The target is a DUF4783 domain-containing protein from Chitinophagaceae.

Target sequence: MKIRHIILPLALIFTLASFRYTYTIDEVVSAIKVGDASRMSKYFDNMVDITLKDRSYSYSRSQAEMILRDFFSNSGVKNFKVVHRGNSNESEYCVGSLATGSGEYRTTIFMRVRGDKKFLQELRFETSGN

Starting binder sequence: DLAKIFAAAIKAVDKIMESVDDEDIDKLLKMAEKLYHILYDALEALEENGGDSDEVDELFMLFIKLFRLMRKLRRRRRRRRQ

Backbone model:
Amino acid sequence: MKIRHIILPLALIFTLASFRYTYTIDEVVSAIKVGDASRMSKYFDNMVDITLKDRSYSYSRSQAEMILRDFFSNSGVKNFKVVHRGNSNESEYCVGSLATGSGEYRTTIFMRVRGDKKFLQELRFETSGN
Amino acid sequence: DLAKIFAAAIKAVDKIMESVDDEDIDKLLKMAEKLYHILYDALEALEENGGDSDEVDELFMLFIKLFRLMRKLRRRRRRRRQ
């Protein structure tokens, strides 16, 4: 019986499938880097929680796009640095830093996986170190 | 051990949430936000210094736990405001 010859390839397949399945958040990160709220809106859930500095609200898809477009435009997005990203159960998280003309925002992106799709549920942009 | 300190702090926030009234939600949320930034600094430092993958994973899981607690607090604050 050669069960170990089957187990090792199966473990690799699960690992690769997990990487493919879980990294839709990289598309969201790519959009944030250039301040493209329209590209981000492709991944919005029905309601998206957005925290901007000291304010936190729940928005519909279209409202969330408008709020982010306004924020990105007014702050002057320059770049986004990923600190760490990973998975927890059926969720995908990214922690990073948004560099803007008005300063740095410590950013958390939360996406929930449902079936074969990923939905952006929360974005947090908080001033760093204050 | 730094992770044990963070885990204890997050557990304290969770316990306080059980008895906190609407007036004190803002205070608890401010304390949680300070912890968020301290955890962010620790996670960033480990990533920049090539920290042990197990240590990074442990801090990241603690960050996620805190993030979820803060979501609960922010949602409860929203209901208070109506």
């Amino acid at each position: 019986m050669k069960i170990r010859h089957i187990i090792l390839p199966l473990a690799l397949i699960f690992t690769l499938a997990s990487f493919r399945y879980t990294y839709t958040i990289d598309e969201v990160v790519s959009a944030i880097k250039v301040g493209d709220a329209s590209r981000m809106s492709k991944y919005f859930d029905n309601m998206v929680d957005i925290t901007l500095k000291d304010r936190s609200y729940s928005y519909s898809r279209s409202q969330a796009e408008m709020i982010l477009r306004d924020f990105f435009s007014n702050s002057g997005v320059k770049n986004f640095k990923v600190v760490h990203r990973g998975n927890s159960n059926e969720s995908e998280y990214c922690v990073g830093s948004l560099a803007t003309g008005s300063g740095e925002y410590r950013t958390t992106i939360f996406m929930r996986v449902r079936g074969d799709k990923k939905f952006l549920q929360e974005l947090r942009f908080e001033t760093s170190g204050n | 051990d730094l992770a044990k300190i963070f885990a204890a702090a997050i557990k304290a926030v969770d316990k306080i949430m059980e008895s906190v009234d609407d007036e004190d939600i803002d205070k608890l949320l401010k304390m949680a936000e300070k912890l968020y930034h301290i955890l962010y600094d620790a996670l960033e430092a480990l990533e920049e210094n090539g920290g042990d993958s197990d240590e990074v994973d442990e801090l990241f899981m603690l960050f996620i736990k805190l993030f979820r607690l803060m979501r609960k607090l922010r949602r409860r604050r929203r209901r208070r405001r109506q």

Every structure and outcome here is a computed prediction, and none is a measurement.

The starting binder's His37 hydrogen-bonds with target Arg106. What follows from swapping histidine 37 to aspartate?

Prediction: Predicted affinity is essentially unchanged, so the starting design remains the parent, the running best on which each step builds. Asp37 forms a salt bridge with target Arg106 and a hydrogen bond to the target backbone at Gly129, but it also sits near the target's negatively charged Glu126. Attraction and repulsion may cancel.

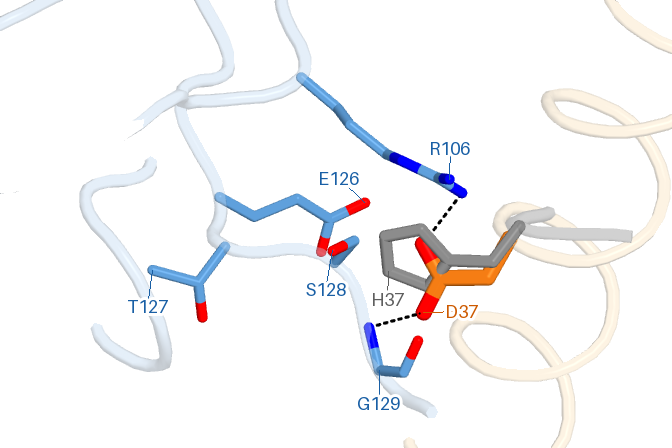
Histidine 37 to aspartate near target Arg106, Glu126 and Gly129, with the old side chain gray, the new one orange and target residues blue. Dashes in these pictures mark polar contacts in a single prediction; the text goes by what most predictions agree on, which may be fewer bonds.

Binder Asp57 grazes target His84, Phe60 rests against target His84, Arg85, Gly86 and Tyr93, and Phe67 meets target Tyr93, Thr108, Phe110, Glu122 and Arg124. What happens on changing aspartate 57 to glutamate, phenylalanine 60 to alanine and phenylalanine 67 to tyrosine?

Prediction: Predicted affinity falls sharply, and the binder cannot be placed reliably. Removing one ring and adding a hydroxyl to another may disrupt packing, though the swaps cannot be judged separately.

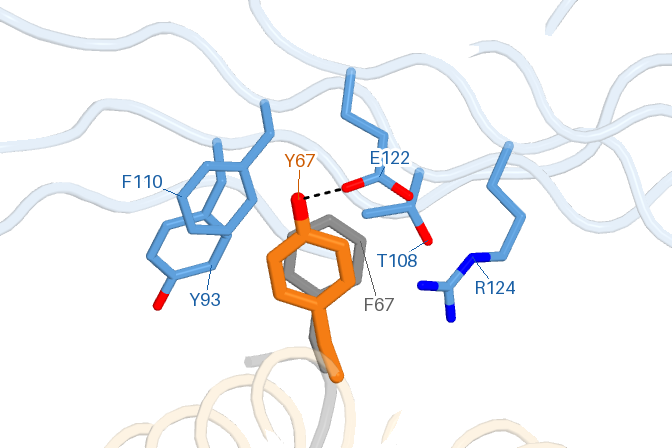
Phenylalanine 67 to tyrosine among target Tyr93, Thr108 and Phe110.

Binder Glu48 pairs with target Lys81, Phe60 covers the target strand around His84, and Ile64 touches target Tyr93. How does a step fare that takes glutamate 48 to aspartate, phenylalanine 60 to alanine and isoleucine 64 to arginine?

Prediction: The variant is far inferior by the score. Asp48 keeps the salt bridge and Arg64 still meets target Tyr93, but Ala60 hardly reaches the target, and other binder residues lose their packing against target Val83 and His84. The missing ring is the likeliest cause, although it is not isolated.

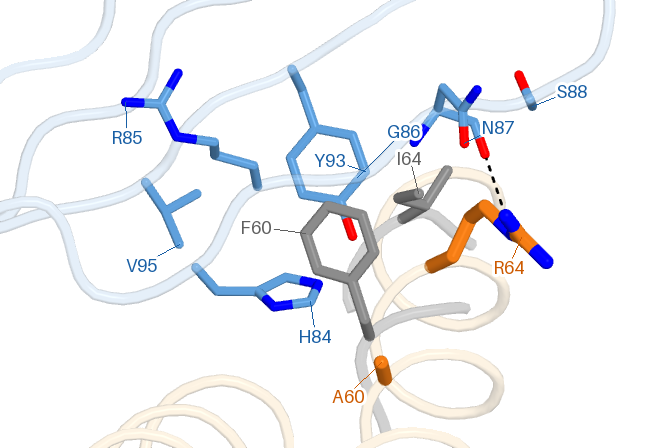
Phenylalanine 60 to alanine and isoleucine 64 to arginine beside target His84, Arg85 and Tyr93.

Binder Tyr36 hydrogen-bonds to target Thr108. What is the effect of tyrosine 36 to tryptophan?

Prediction: This swap is predicted to improve binding, and Trp36 joins the parent. The new ring lies against target Arg106, while the old hydrogen bond disappears, as does a salt bridge from binder Glu44 to target Lys81. Broad aromatic faces pair well with arginine, which may outweigh those losses.

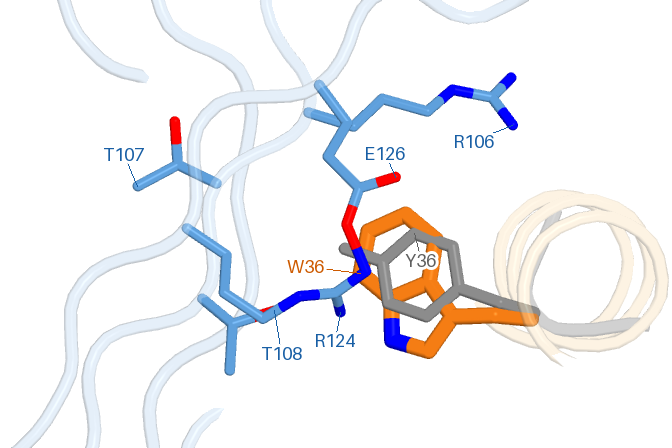
Tyrosine 36 to tryptophan near target Arg106, Thr108 and Glu126.

Binder Trp36 now leans on target Arg106, Glu47 touches target Val83 and hydrogen-bonds to its neighbor His84, and Phe60 spans target His84 to Gly86 and Tyr93. What comes of tryptophan 36 to alanine, glutamate 47 to tyrosine and phenylalanine 60 to valine?

Prediction: Predicted affinity decreases greatly, with no dependable model of the complex. Shrinking two aromatic residues probably removes too much packing surface, and the new tyrosine may also contribute.

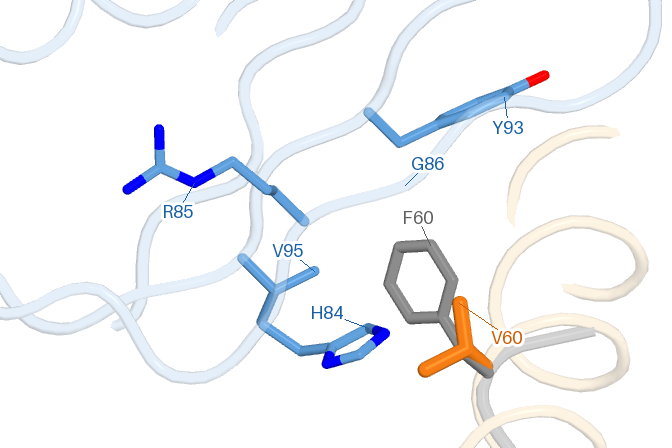
Phenylalanine 60 to valine, laid onto the parent's pose, beside target His84, Tyr93 and Val95.

Binder Leu43 sits against target Val83 and His84. Binder Arg71 and Arg78 both form salt bridges with target Asp49, and Arg71 also engages target Glu122 and Phe110. What about leucine 43 to arginine, arginine 71 to phenylalanine and arginine 78 to tyrosine?

Prediction: Together they are predicted to impair binding severely, leaving the binder's position uncertain. Neutral rings cannot form salt bridges, and a charge may sit poorly against the target's valine, so several causes are plausible.

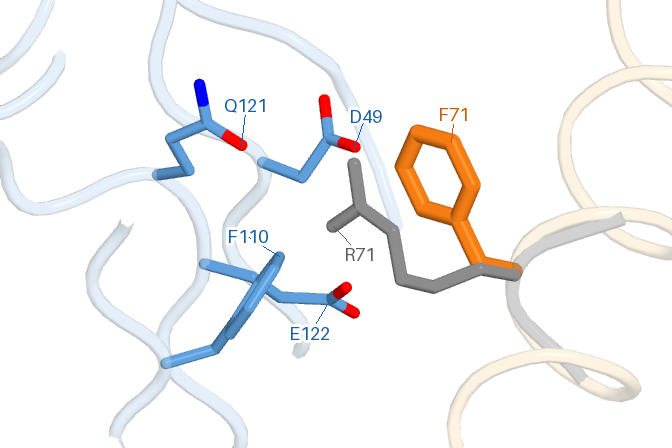
Arginine 71 to phenylalanine, laid onto the parent's pose, near target Asp49, Phe110 and Glu122.

Binder Glu33 lies near the like charge of target Glu126, and Met61 brushes target Ser88. Binder Tyr40 covers target Val83, Val95, Gly96 and Arg106, hydrogen-bonding to the glycine's backbone. What results from glutamate 33 to aspartate, tyrosine 40 to tryptophan and methionine 61 to lysine?

Prediction: Predicted affinity rises, and all three swaps are carried forward. Trp40 lies across target Val95, Gly96, Arg106 and Thr107, Asp33 stays near target Glu126, and Lys61 makes no lasting contact. Binder Trp36 trades its packing with target Arg106 for a hydrogen bond to target Glu126. The larger ring at 40 may better fill the space over the glycine, but no single swap can be credited.

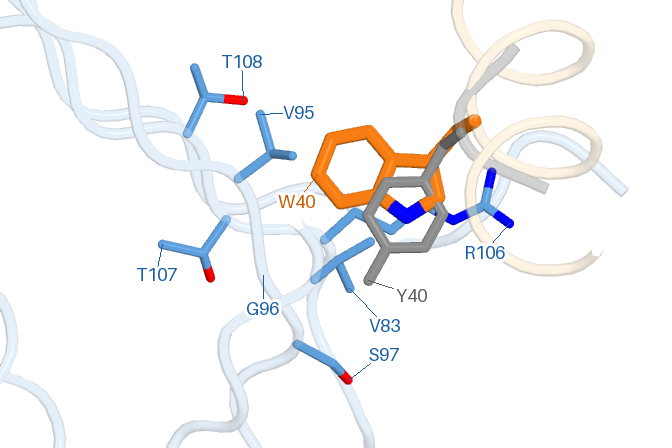
Tyrosine 40 to tryptophan beside target Val95, Gly96, Arg106 and Thr107.

Binder Ile5 and Ser53 have no regular target partners, while Phe67 nestles among target Tyr93, Thr108, Phe110 and Glu122. How do isoleucine 5 to threonine, serine 53 to glutamate and phenylalanine 67 to leucine perform?

Prediction: By the score, this design is much inferior to the parent. Leu67 reaches only target Tyr93, which suggests that it cannot fill the ring's place. The other swaps could also act through the binder's fold.

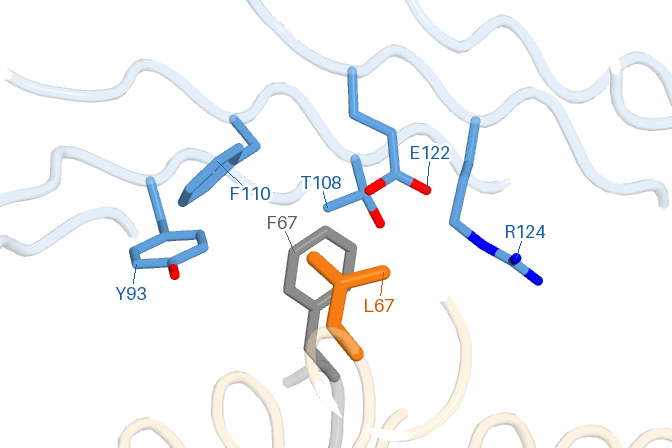
Phenylalanine 67 to leucine among target Tyr93, Thr108 and Phe110.

Binder Asp33 is close to target Glu126, and Leu43 touches target Val83. Binder Arg71 bridges target Asp49 and Glu122 while contacting target Phe110 and Gln121. What follows from aspartate 33 to asparagine, leucine 43 to isoleucine and arginine 71 to glutamine?

Prediction: The step is predicted to diminish binding greatly. Asn33 removes a repulsion, but Ile43 loses touch with the target, and Gln71 offers only a hydrogen bond to target Glu122. The lost salt bridges and packing probably outweigh the relief.

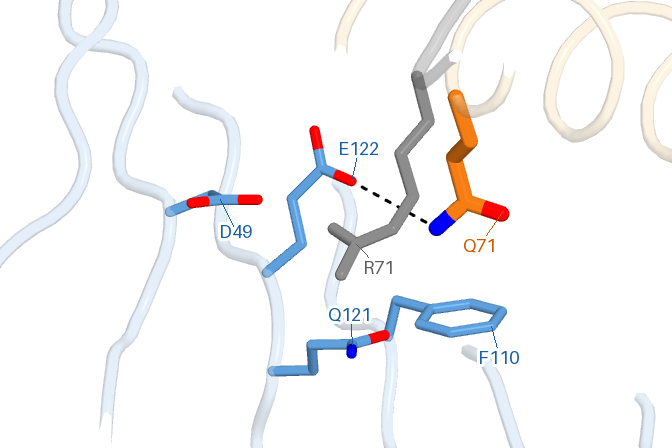
Arginine 71 to glutamine near target Asp49, Gln121 and Glu122.

Binder Asp41 forms a salt bridge with target Arg106. What does aspartate 41 to glutamine do?

Prediction: Predicted affinity falls steeply. Gln41 only skims target Arg106 and Ser128, and binder His37 loses its backbone hydrogen bond with that arginine, along with its packing against target Glu126 and Gly129. The charge pair appears to anchor this part of the helix.

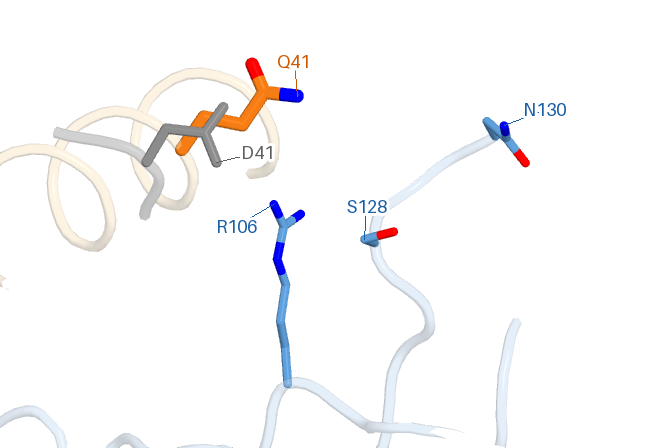
Aspartate 41 to glutamine beside target Arg106 and Ser128.

Binder Arg68 hydrogen-bonds to target Ser88 and Tyr93. How does the design respond to arginine 68 to isoleucine?

Prediction: This lone swap is predicted to impair binding strongly. Ile68 touches target Phe110, but its side chain cannot hydrogen-bond, and contacts with target Val83, His84 and Gly96 vanish elsewhere. Arginine's long polar reach may help seat the whole binder.

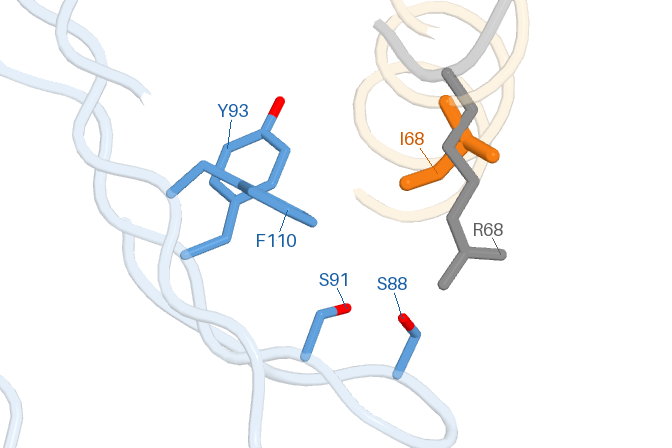
Arginine 68 to isoleucine near target Ser88, Tyr93 and Phe110.

Binder Leu43 and Glu47 both touch target Val83, Glu47 also bonds to target His84, and Phe67 occupies the patch around target Tyr93 and Phe110. What comes of leucine 43 to isoleucine, glutamate 47 to histidine and phenylalanine 67 to leucine?

Prediction: There is a large decrease in predicted affinity. His47 contacts target Val83 and hydrogen-bonds to its backbone, but Ile43 disengages and Leu67 meets only target Arg124. Lost packing likely dominates, despite a new salt bridge between that arginine and binder Asp33.

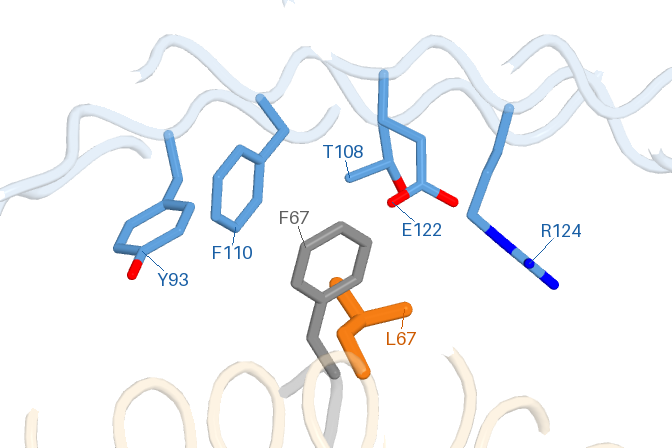
Phenylalanine 67 to leucine beside target Tyr93, Phe110 and Arg124.

Binder Asp41 pairs with target Arg106, Leu43 meets target Val83, and Arg74 pairs with target Glu122 while lying near target Arg124. What happens with aspartate 41 to phenylalanine, leucine 43 to threonine and arginine 74 to isoleucine?

Prediction: The result is far inferior by the score, and no trustworthy arrangement emerges. Losing Asp41 may be enough, given the glutamine result, so little can be concluded about the other two positions.

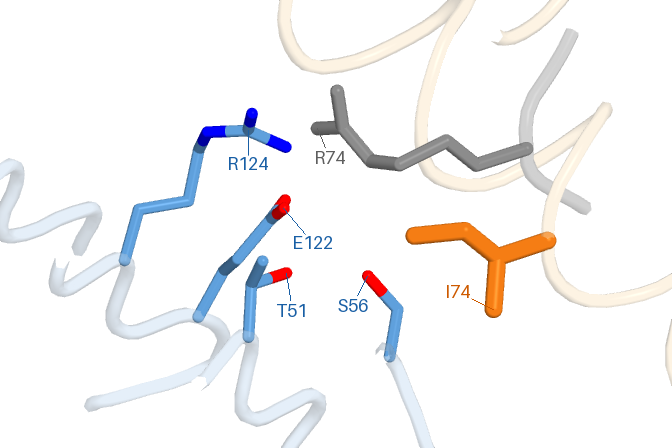
Arginine 74 to isoleucine near target Glu122 and Arg124.

Binder Ile64 and Phe67 share target Tyr93, Phe67 and Arg71 share target Phe110, and Arg71 bridges target Asp49 and Glu122. What is the effect of isoleucine 64 to glutamine, phenylalanine 67 to arginine and arginine 71 to isoleucine?

Prediction: Predicted affinity decreases sharply, and the complex cannot be modelled with confidence. The swaps put polar groups where nonpolar ones meet target rings, and a nonpolar group beside target acids, a probable mismatch in both places.

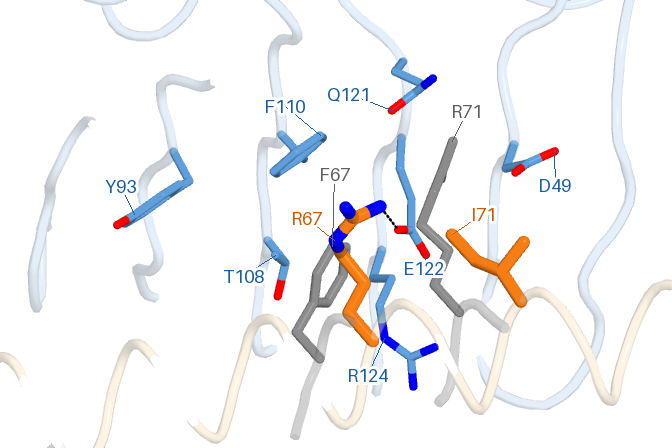
Phenylalanine 67 to arginine and arginine 71 to isoleucine among target Asp49, Tyr93, Phe110 and Glu122.

The parent's Phe67 contacts target Tyr93, Thr108, Phe110 and Glu122. What does phenylalanine 67 to leucine do by itself?

Prediction: It is predicted to diminish binding by a wide margin. Leu67 touches target Thr108 and Arg124 but neither target ring. Hydrophobicity alone seems insufficient without phenylalanine's size and flat shape, and this swap could account for both earlier losses in which it appears.

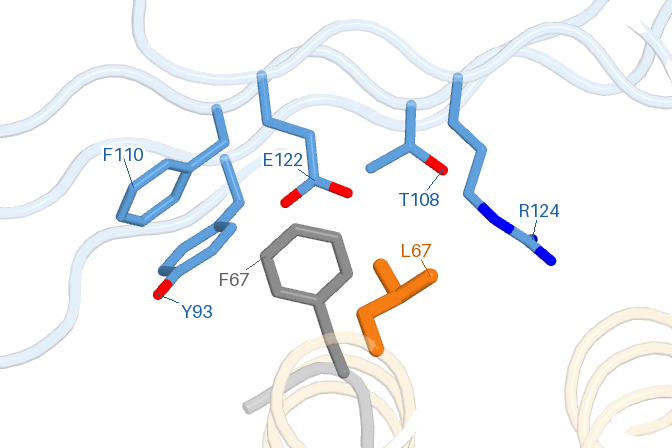
Phenylalanine 67 to leucine with target Tyr93, Thr108, Phe110 and Arg124.

Binder Phe60 spans target His84 to Gly86, Tyr93 and Val95, Ile64 adjoins target Tyr93, and Arg71 pairs with target Asp49 and Glu122. How do phenylalanine 60 to valine, isoleucine 64 to methionine and arginine 71 to methionine fare?

Prediction: Predicted affinity falls far below the parent's, with no reliable placement. Valine lacks the ring's reach and methionine lacks arginine's charge, and either loss might be responsible.

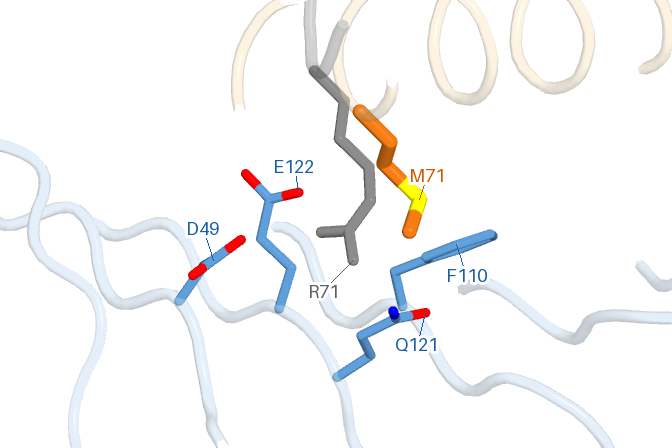
Arginine 71 to methionine beside target Asp49, Phe110 and Glu122.

Binder Leu43 touches target Val83, Ile64 touches target Tyr93, and Arg68 bonds to target Ser88 and Tyr93. What results from leucine 43 to arginine, isoleucine 64 to leucine and arginine 68 to histidine?

Prediction: These swaps are predicted to impair binding heavily, and the bound geometry is unresolved. Histidine may be too short to reproduce the bonds of Arg68, while Arg43 again puts charge at a nonpolar contact.

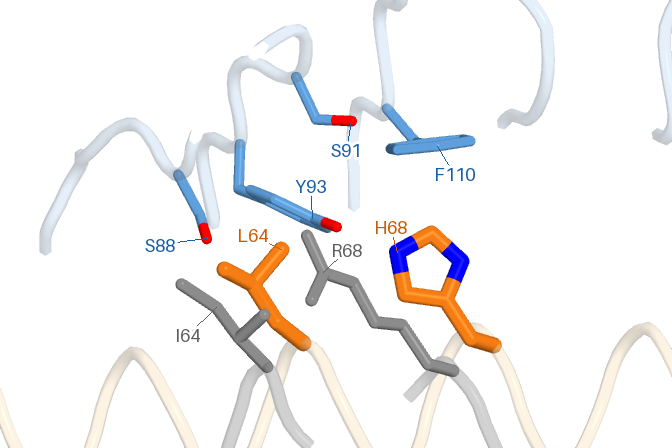
Arginine 68 to histidine and isoleucine 64 to leucine, laid onto the parent's pose, near target Ser88 and Tyr93.

Binder Asp24, Ile38 and Ala45 make no persistent contact with the target. What follows from aspartate 24 to glycine, isoleucine 38 to lysine and alanine 45 to glutamate?

Prediction: Predicted affinity increases, and the variant becomes the parent. None of the new residues steadily engages the target, while binder Asp57 loses a hydrogen bond to target His84 and binder Phe60 leaves target Gly86. The contacts do not explain the gain.

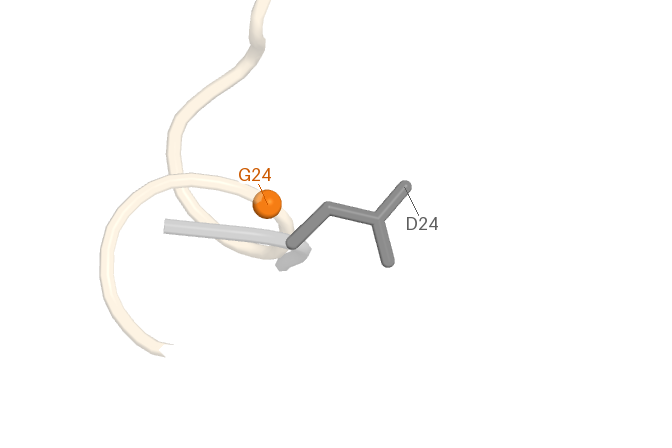
Aspartate 24 to glycine, with no target residue close enough to be drawn.

This last design is the best overall and is far superior to the start by the score. It carries Gly24, Asp33, Trp36, Lys38, Trp40, Glu45 and Lys61, and its interface is modelled with confidence.

Final binder sequence: DLAKIFAAAIKAVDKIMESVDDEGIDKLLKMADKLWHKLWDALEELEENGGDSDEVDELFKLFIKLFRLMRKLRRRRRRRRQ

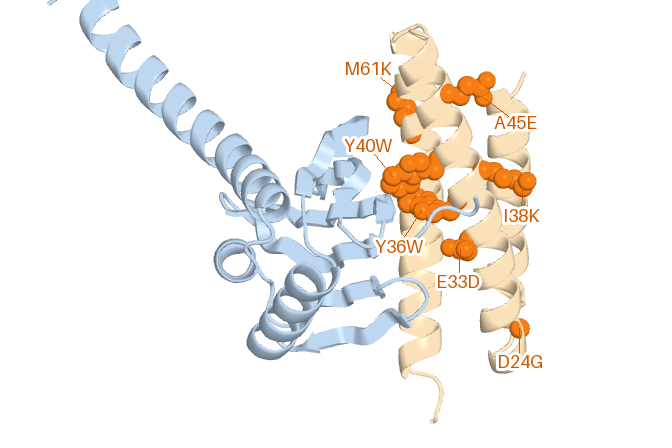
The whole final complex, with the target pale blue, the binder pale orange and side chains that differ from the start as orange spheres.

For this target, the predictions favor two helices that lay large aromatic side chains across its strands. Binder Phe67 belongs against target Tyr93 and Phe110, and tryptophan is preferred to tyrosine at binder position 36, each supported by a single swap. Combined swaps also point to Phe60 over target His84 and Tyr93, Trp40 over target Val95 and Gly96, and Leu43 against target Val83.

Around that core, the predictions favor matched polar partners: binder Asp41 for target Arg106, Arg68 for target Ser88 and Tyr93, and, on less direct evidence, Arg71 for target Asp49 and Glu122. They argue against shrinking the central rings, neutralizing those salt bridges, or trading the hydrogen bonds of Arg68 for a short nonpolar side chain.